# Fitting a nanobody to a bacterial DUF1330 protein

A protein surface that mixes charged side chains, amides, exposed backbone and small hydrophobic patches poses an awkward chemical problem. A binder gains by covering the nonpolar parts, but each polar group it strips of water needs a new partner. Here the surface belongs to a bacterial DUF1330 domain-containing protein, and the binder is a 126-residue nanobody.

Target sequence: MSVLVLVQGNPKPDKAEILQQYQQVARAVIGKHGGQPVARGSGIGSLHGAHKWQVGIVIRFPDEASVRAWYADPDYQKVLPLRDQAYGEGELEITMFQE

Starting nanobody: QVQLQESGGGLVQAGGSLRLSCAASGNIFSISSVGWYRQAPGKERELVASITSSGSTDYADSVKGRFTISRDNAKNTVYLQMNSLKPEDTAVYYCAALVIDFGGGNPDDVKVTQYWGQGTQVTVSS

This is the structural model for those sequences.
């Protein structure tokens, strides 16, 4: 059963190059494990809640095992320091939802 | 396109205060991370303060406790309140907004762009 991954983030304004380096690798590894972006958008505000997310991405994977394989992939793990430089504490959430 | 306009710079004595403003065309600041940067003569541009669309802030160590970044989304404006100014704060101050564009339907066409203002001079005399 397919799994949706929701990515919501607010990248730091001075880390554009680092963000692009991270995203390039992240997209490649997501694709390697069967992840397919199904929706993306720039935030336009919040109807309810504390966060005003700048980035929203929905990615469909074949199953939860594929999501966890992407996240554990050594090539993905190698770029986590770049992700941590691009996003501050509490400014990135990556969550899974069963379809 | 995003256009940014800084204002509020000028000459001030050491220990004084200034408030810089960065106004944007369009309603960009409600959805963008924004930073204030400065460049002193002969030095590289450095980040001074940043604020995310959720309001989370960060500061360079050299300005912590003296400078405060804030935003007013109704006015589409970001501010830098600079207190206890020192001669080493003398620089041209720039605001910049990080914009992420998810071009078309192609998932590989994500563009990350910084838009910059023209800068405003701050001079702190001893």

All structures and binding outcomes here are computed, and none comes from an assay. Residues are numbered sequentially along each chain, without an antibody numbering scheme. Every replacement is in the nanobody, whose binding loops are CDR1, CDR2 and CDR3. Each mutant is compared with the parent, meaning the best design so far.

## CDR3 and its neighbouring loops

The first mutant changes leucine 98 to tyrosine and asparagine 106 to arginine, both in CDR3, and is predicted to bind less readily than the starting design. Neither molecule settles into a reliable position on the target, so contacts cannot explain the loss. The starting design remains the parent.

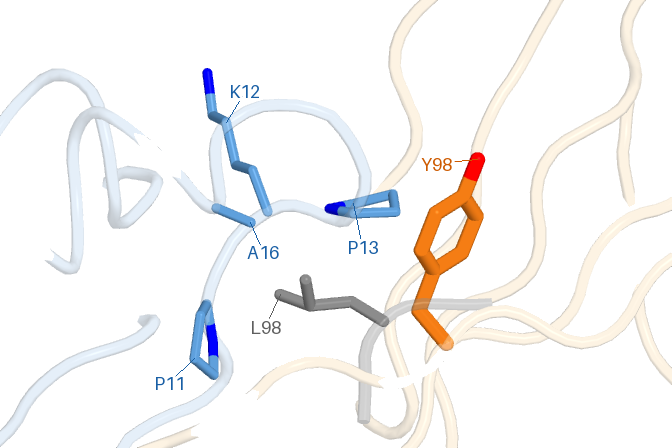
Leucine 98 to tyrosine with target Pro11, Lys12, Pro13 and Ala16; in close-ups the old side chain is gray, the new one orange and the target's residues blue. Only one of the repeated predictions is pictured each time, with dashes for its possible hydrogen bonds; a bond that most other predictions lack is treated as absent in the text.

I'd call serine 32 to glutamine in CDR1, with serine 56 to tyrosine in CDR2, a predicted loss for binding. Both replacements offer longer reach for hydrogen bonding, but no dependable pose emerges to show a partner for either.

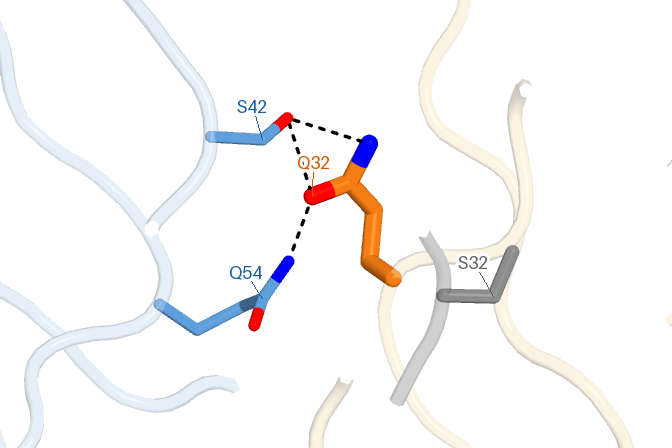
Serine 32 to glutamine with target Ser42 and Gln54, the old binder overlaid on the new pose.

The binder with serine 33 to methionine in CDR1 and isoleucine 100 to aspartate in CDR3 should, by the prediction, bind less avidly than the parent. One position gains a nonpolar chain and the other trades one for a charge. With the docking unresolved, neither can be singled out.

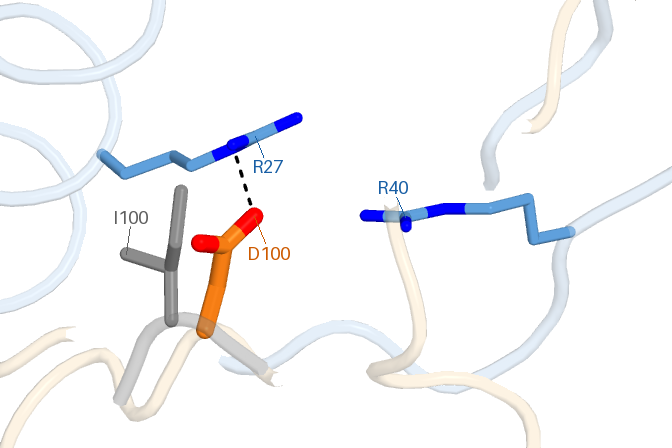
Isoleucine 100 to aspartate with target Arg27 and Arg40, the old binder overlaid on the new pose.

With serine 33 to tryptophan in CDR1 and valine 112 to histidine in CDR3, modelled binding weakens. Two compact side chains become rings, which need more room, though the placement is too uncertain to identify a clash.

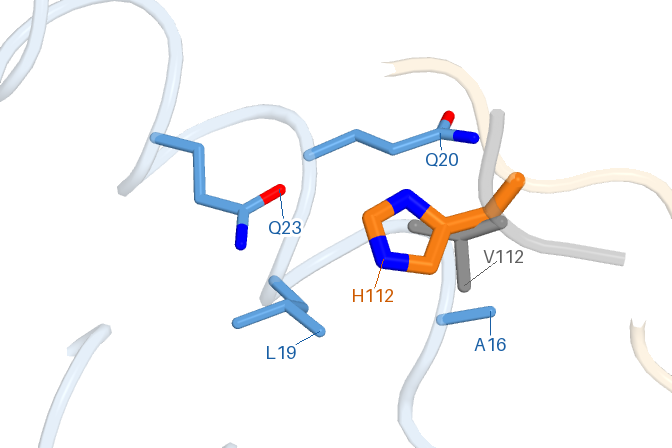
Valine 112 to histidine with target Ala16, Leu19, Gln20 and Gln23.

Glycine 35 to phenylalanine in CDR1, paired with isoleucine 100 to leucine in CDR3, counts as a computed setback. The leucine only moves a branch point, whereas the phenylalanine adds a ring where there was no side chain. That makes position 35 the likelier cause, but this is an inference with no trustworthy contacts behind it.

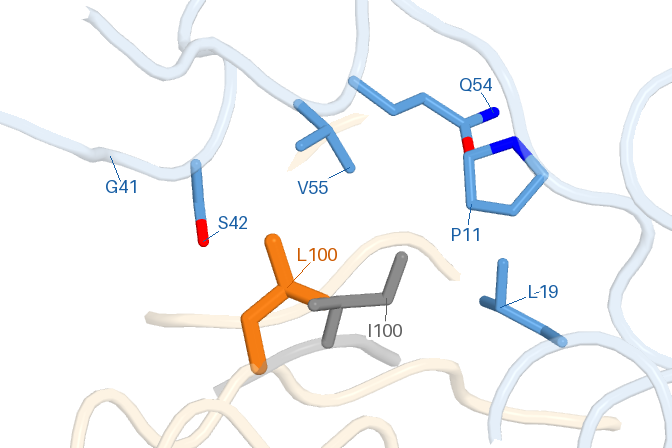
Isoleucine 100 to leucine with target Pro11, Leu19, Gly41, Ser42, Gln54 and Val55.

A binder carrying aspartate 58 to tryptophan in CDR2 and valine 112 to tryptophan in CDR3 is expected to hold the target less tightly than the parent. Tryptophan can bury a lot of surface when it has a matching place to lie, and the model establishes no such place here.

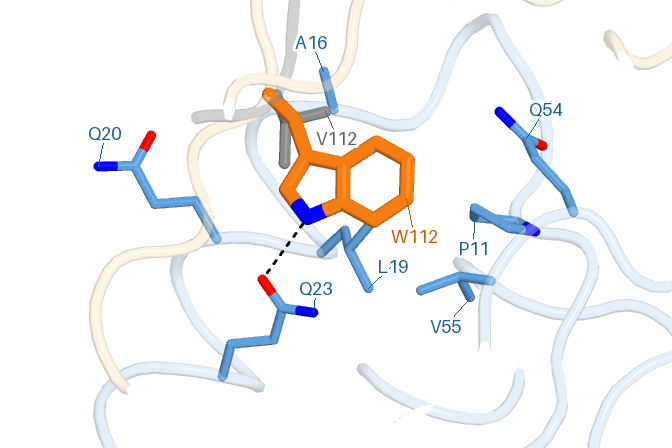
Valine 112 to tryptophan with target residues including Ala16, Leu19, Gln20 and Gln23.

Combine glycine 35 to phenylalanine with valine 99 to histidine in CDR3, and the binder is predicted to engage less readily. The pose is still undefined. Phe35 has now fared poorly with two different partners, which casts suspicion on it without isolating it.

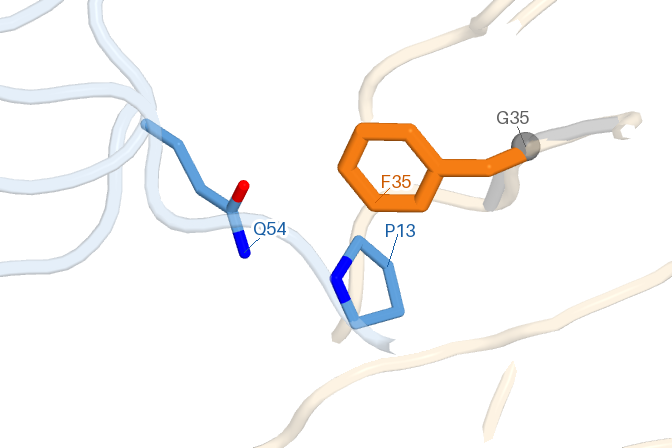
Glycine 35 to phenylalanine with target Pro13 and Gln54, the old binder overlaid on the new pose.

I'd rate serine 53 to asparagine in CDR2, with glutamine 114 to methionine in CDR3, as unfavorable for predicted binding. The first lengthens a polar side chain and the second removes an amide's hydrogen-bonding groups. No settled interface shows which matters.

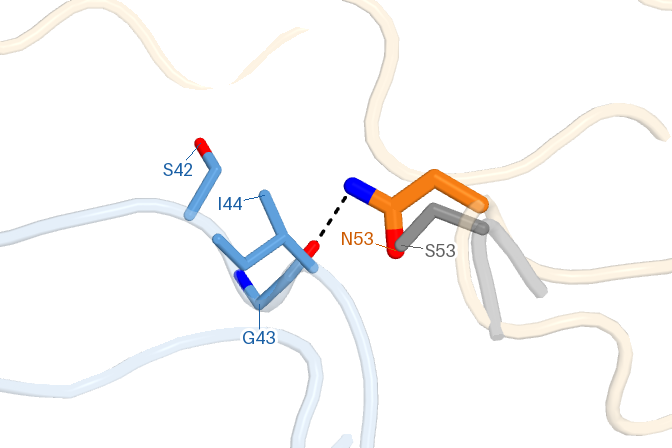
Serine 53 to asparagine with target Ser42, Gly43 and Ile44, the old binder overlaid on the new pose.

The mutant with glycine 103 to proline and valine 112 to serine, both in CDR3, should bind about as avidly as the parent, according to the calculation. Proline restricts the backbone and serine makes position 112 smaller and more polar. Both may be tolerated, or their effects may cancel. The pose stays uncertain, and the starting design is kept.

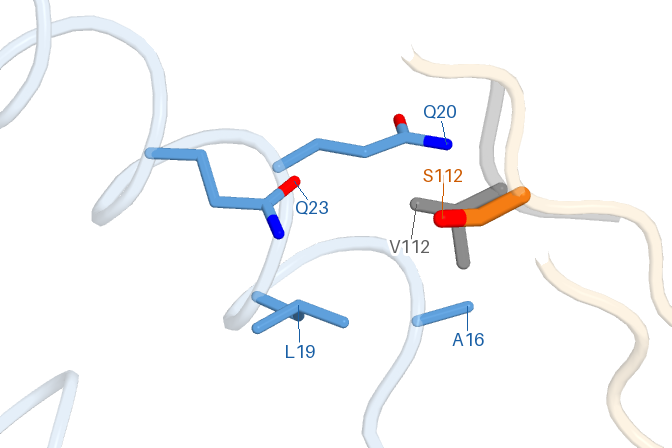
Valine 112 to serine with target Ala16, Leu19, Gln20 and Gln23.

## CDR1 and CDR2

After glycine 35 to arginine in CDR1 and serine 53 to phenylalanine in CDR2, computed binding falls. There are no reliable contacts to interpret. Still, a charged side chain at position 35 has now accompanied a loss just as an aromatic one does, so size may be the common difficulty.

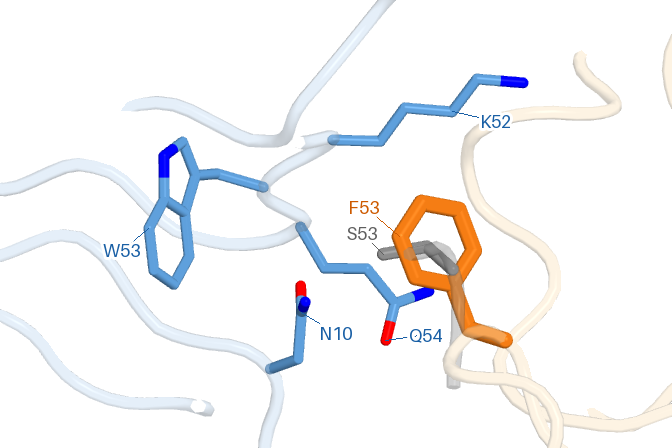
Serine 53 to phenylalanine with target Asn10, Lys52, Trp53 and Gln54.

Threonine 52 to glutamate with serine 54 to arginine, both in CDR2, I'd call a loser for modelled binding. Charges are costly to take out of water unless they meet a complementary group, and no firm pose shows that happening.

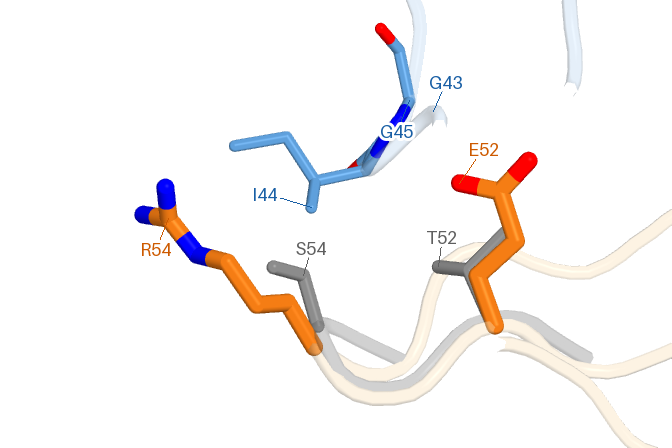
Threonine 52 to glutamate and serine 54 to arginine with target Gly43, Ile44 and Gly45, the old binder overlaid on the new pose.

The binder with serine 30 to threonine and serine 32 to tyrosine, both in CDR1, is expected to bind less avidly than the parent. Each replacement keeps a hydroxyl and adds bulk. The docking remains ambiguous and offers no explanation, so the parent is still the starting design.

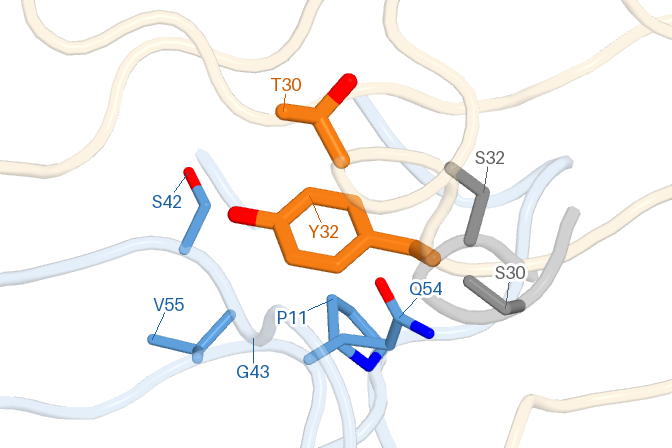
Serine 30 to threonine and serine 32 to tyrosine with target Pro11, Ser42, Gly43, Gln54 and Val55.

With threonine 52 to valine and serine 53 to proline, both in CDR2, the binder is predicted to engage the target more readily. A well-defined pose now appears. Binder Val52 rests against target Asn10, and binder Pro53 against target Asn10 and Lys52.

Valine has nearly the shape of threonine but no hydroxyl to satisfy on burial, while proline limits the loop's freedom. Either could plausibly help CDR2 settle against these target loops, and the pair cannot tell us which does. This mutant becomes the parent.

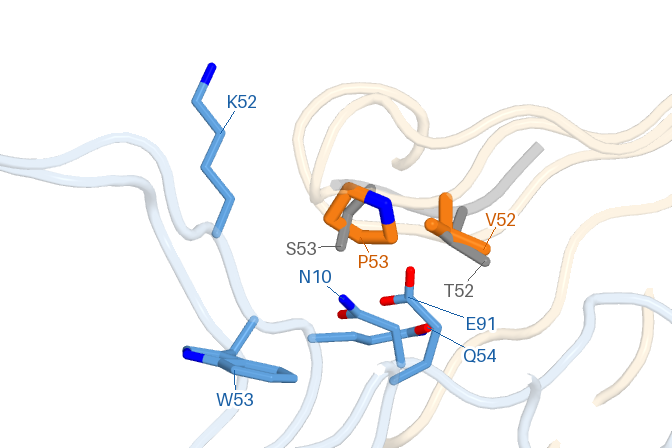
Threonine 52 to valine and serine 53 to proline with target Asn10, Lys52, Trp53, Gln54 and Glu91.

## The target's helical face

Serine 33 to tryptophan and valine 112 to histidine, applied together to this new parent, make a large predicted loss for binding. In the parent, binder Ser33 hydrogen-bonds to the backbone of target Pro11, touches Pro13, and uses its own backbone to bond to Gln54. Binder Val112 lies against target Ala16, Leu19 and Gln20, with a backbone hydrogen bond to Gln20.

The mutant loses the defined pose altogether. Both positions sit close against the target, so a reasonable inference is that one or both rings do not fit. That agrees with the earlier losses involving larger residues at these positions and the neutral pair containing Ser112. The parent stays.

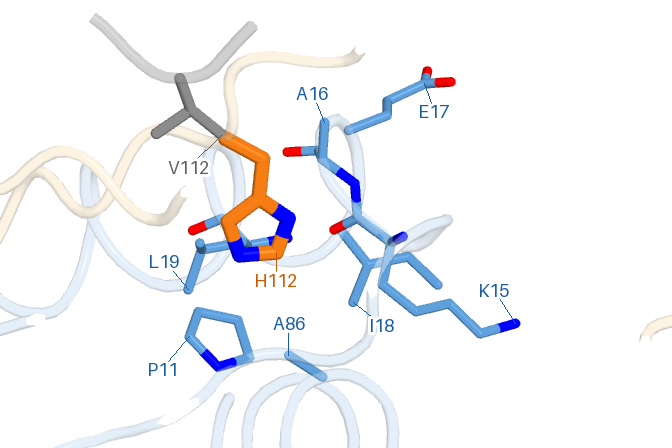
Valine 112 to histidine with target residues including Pro11, Lys15, Ala16 and Leu19, the mutant overlaid on the earlier design's pose.

The binder with aspartate 109 to tryptophan and valine 110 to tyrosine, both in CDR3, should bind more avidly than the parent in the model. Asp109 has no consistent target contact, and Val110 only grazes target Gln23, Arg27 and Arg40. Their successors reach further. Trp109 lies against target Arg27, Ile30, Pro37, Ile57 and Ile59, and its backbone hydrogen-bonds to Arg40. Tyr110 covers target Leu19, Gln23 and Ile57.

The rings probably help by covering nonpolar surface between helix and strand, and arginine's flat charged group is also a good neighbour for tryptophan. Elsewhere, binder Tyr37 gains a hydrogen bond to the backbone of target Pro13, and binder Leu47 meets target Asp14. Binder Ile100 moves from target Val55 to Gln54, and Val112 gives up its bond to Gln20. Both replacements are carried forward and share the credit.

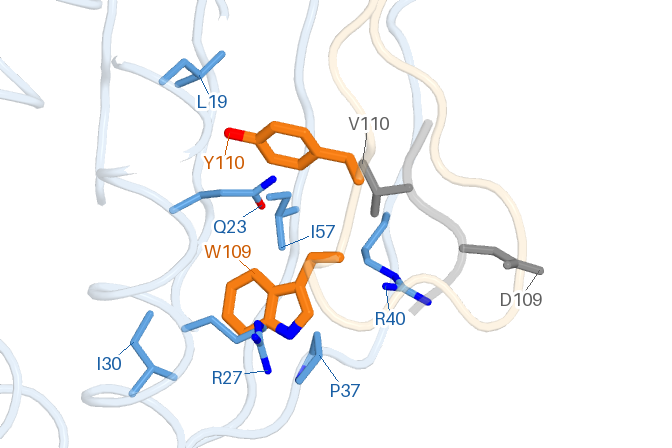
Aspartate 109 to tryptophan and valine 110 to tyrosine with target Leu19, Gln23, Arg27, Ile30, Pro37, Arg40 and Ile57, the old binder overlaid on the new pose.

## The target's strands and adjoining loops

With proline 53 to serine and serine 56 to glycine, both in CDR2, predicted binding becomes much stronger. Position 53 thereby returns to its original residue. Where Pro53 only leans on target Asn10 and Lys52, Ser53 hydrogen-bonds to the backbone of target Gly43 and bonds to Gln54 through both side chain and backbone. Proline has neither a hydroxyl nor a backbone NH to offer. Meanwhile, Gly56 forfeits the hydrogen bond from Ser56 to target Glu91 and just brushes target Lys52.

The neighbours adjust too. Binder Ile31 exchanges packing on target Gly43 and Ile44 for a backbone bond to Gln54, which binder Val52 now also touches. Binder Tyr37 gains a bond to target Asp14, and Ser33 loses touch with Pro13. The new polar network is a plausible source of the gain, though glycine's flexibility may help it form. Note that proline's place in an earlier successful pair does not prove that proline was the useful half. This mutant becomes the parent.

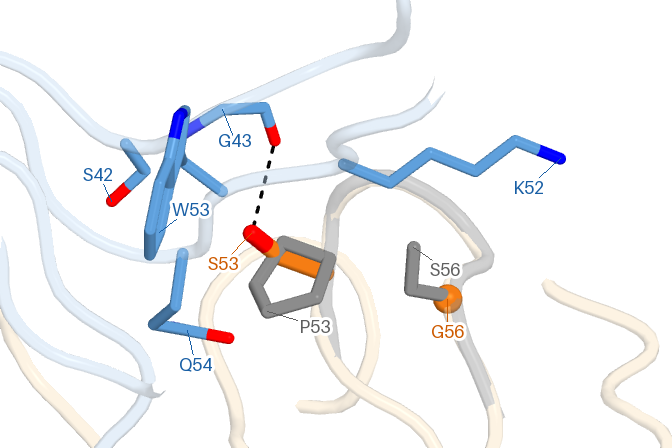
Proline 53 to serine and serine 56 to glycine with target Ser42, Gly43, Lys52, Trp53 and Gln54, the old binder overlaid on the new pose.

I'd call serine 50 to phenylalanine in CDR2, with phenylalanine 102 to tyrosine in CDR3, a heavy loss for computed binding. In the parent, Ser50 sits against target Pro13, and Phe102 spreads over target Arg40, Gly41, Ser42, Val55 and Ile57. In the mutant the whole binder shifts: Phe50 meets target Gln24 and Val25, and Tyr102 bonds to the backbone of target Lys78.

The hydrogen bonds from Ile31 to target Gln54 and from Ser33 to target Pro11 disappear, as does Val52's packing on Gln54. A ring at position 50 may be too large beside Pro13, or the added hydroxyl at 102 may be hard to bury on the strands. Neither replacement is kept.

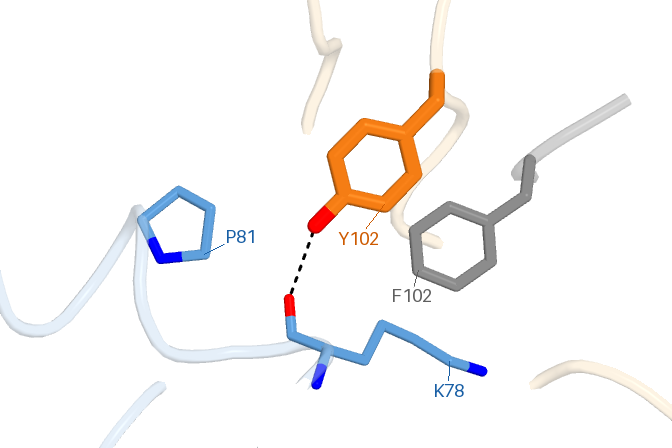
Phenylalanine 102 to tyrosine with target Lys78 and Pro81, the old binder overlaid on the new pose.

## The whole interface

The best design differs from the start by threonine 52 to valine, serine 56 to glycine, aspartate 109 to tryptophan and valine 110 to tyrosine. It is predicted to bind far better than the start, with a confidently modelled interface.

Final nanobody: QVQLQESGGGLVQAGGSLRLSCAASGNIFSISSVGWYRQAPGKERELVASIVSSGGTDYADSVKGRFTISRDNAKNTVYLQMNSLKPEDTAVYYCAALVIDFGGGNPDWYKVTQYWGQGTQVTVSS

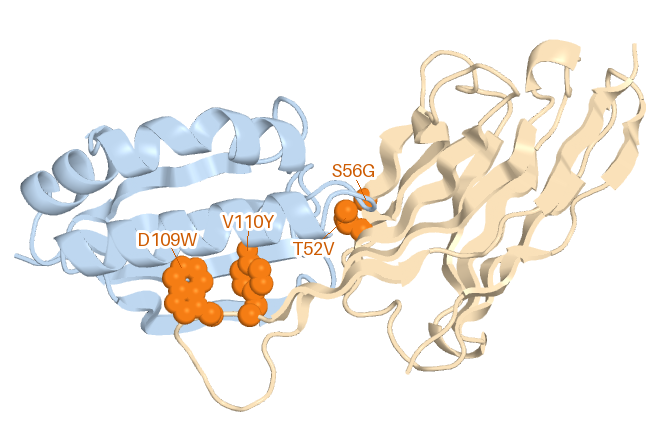
The whole final complex, with the target pale blue, the binder pale orange and the side chains that differ from the start as orange spheres.

Around target Gly43 and Lys52 to Gln54, the predictions favor small hydrogen-bonding side chains and an accessible backbone. Binder Ser53, Ser54 and the backbone of Ile31 supply the bonds, with compact Val52 against target Asn10 and Gln54, and glycine at 56.

Across the target's helix and strands, they favor aromatic residues in CDR3. Phe102 covers target Arg40 to Ser42, Val55 and Ile57. Trp109 retains its packing on Arg27 and backbone bond to Arg40, while Tyr110 packs on Gln23 and Ile57 and hydrogen-bonds to Gln23.

From target Pro11 to Leu19, they favor modest nonpolar side chains bordered by polar ones. Binder Leu98, Ile100 and Val112 provide packing, Ser50 touches Pro13, and Ser33 and Gln114 bond to the target's backbone. Framework Tyr37 and Trp116 meet target Asp14.

The predictions argue against added bulk at binder positions 33, 35, 50 and 112, and against adding a hydroxyl to Phe102, although each warning rests on paired replacements. They favor large rings where CDR3 has room to reach uncovered surface, and small residues where the two proteins already lie close.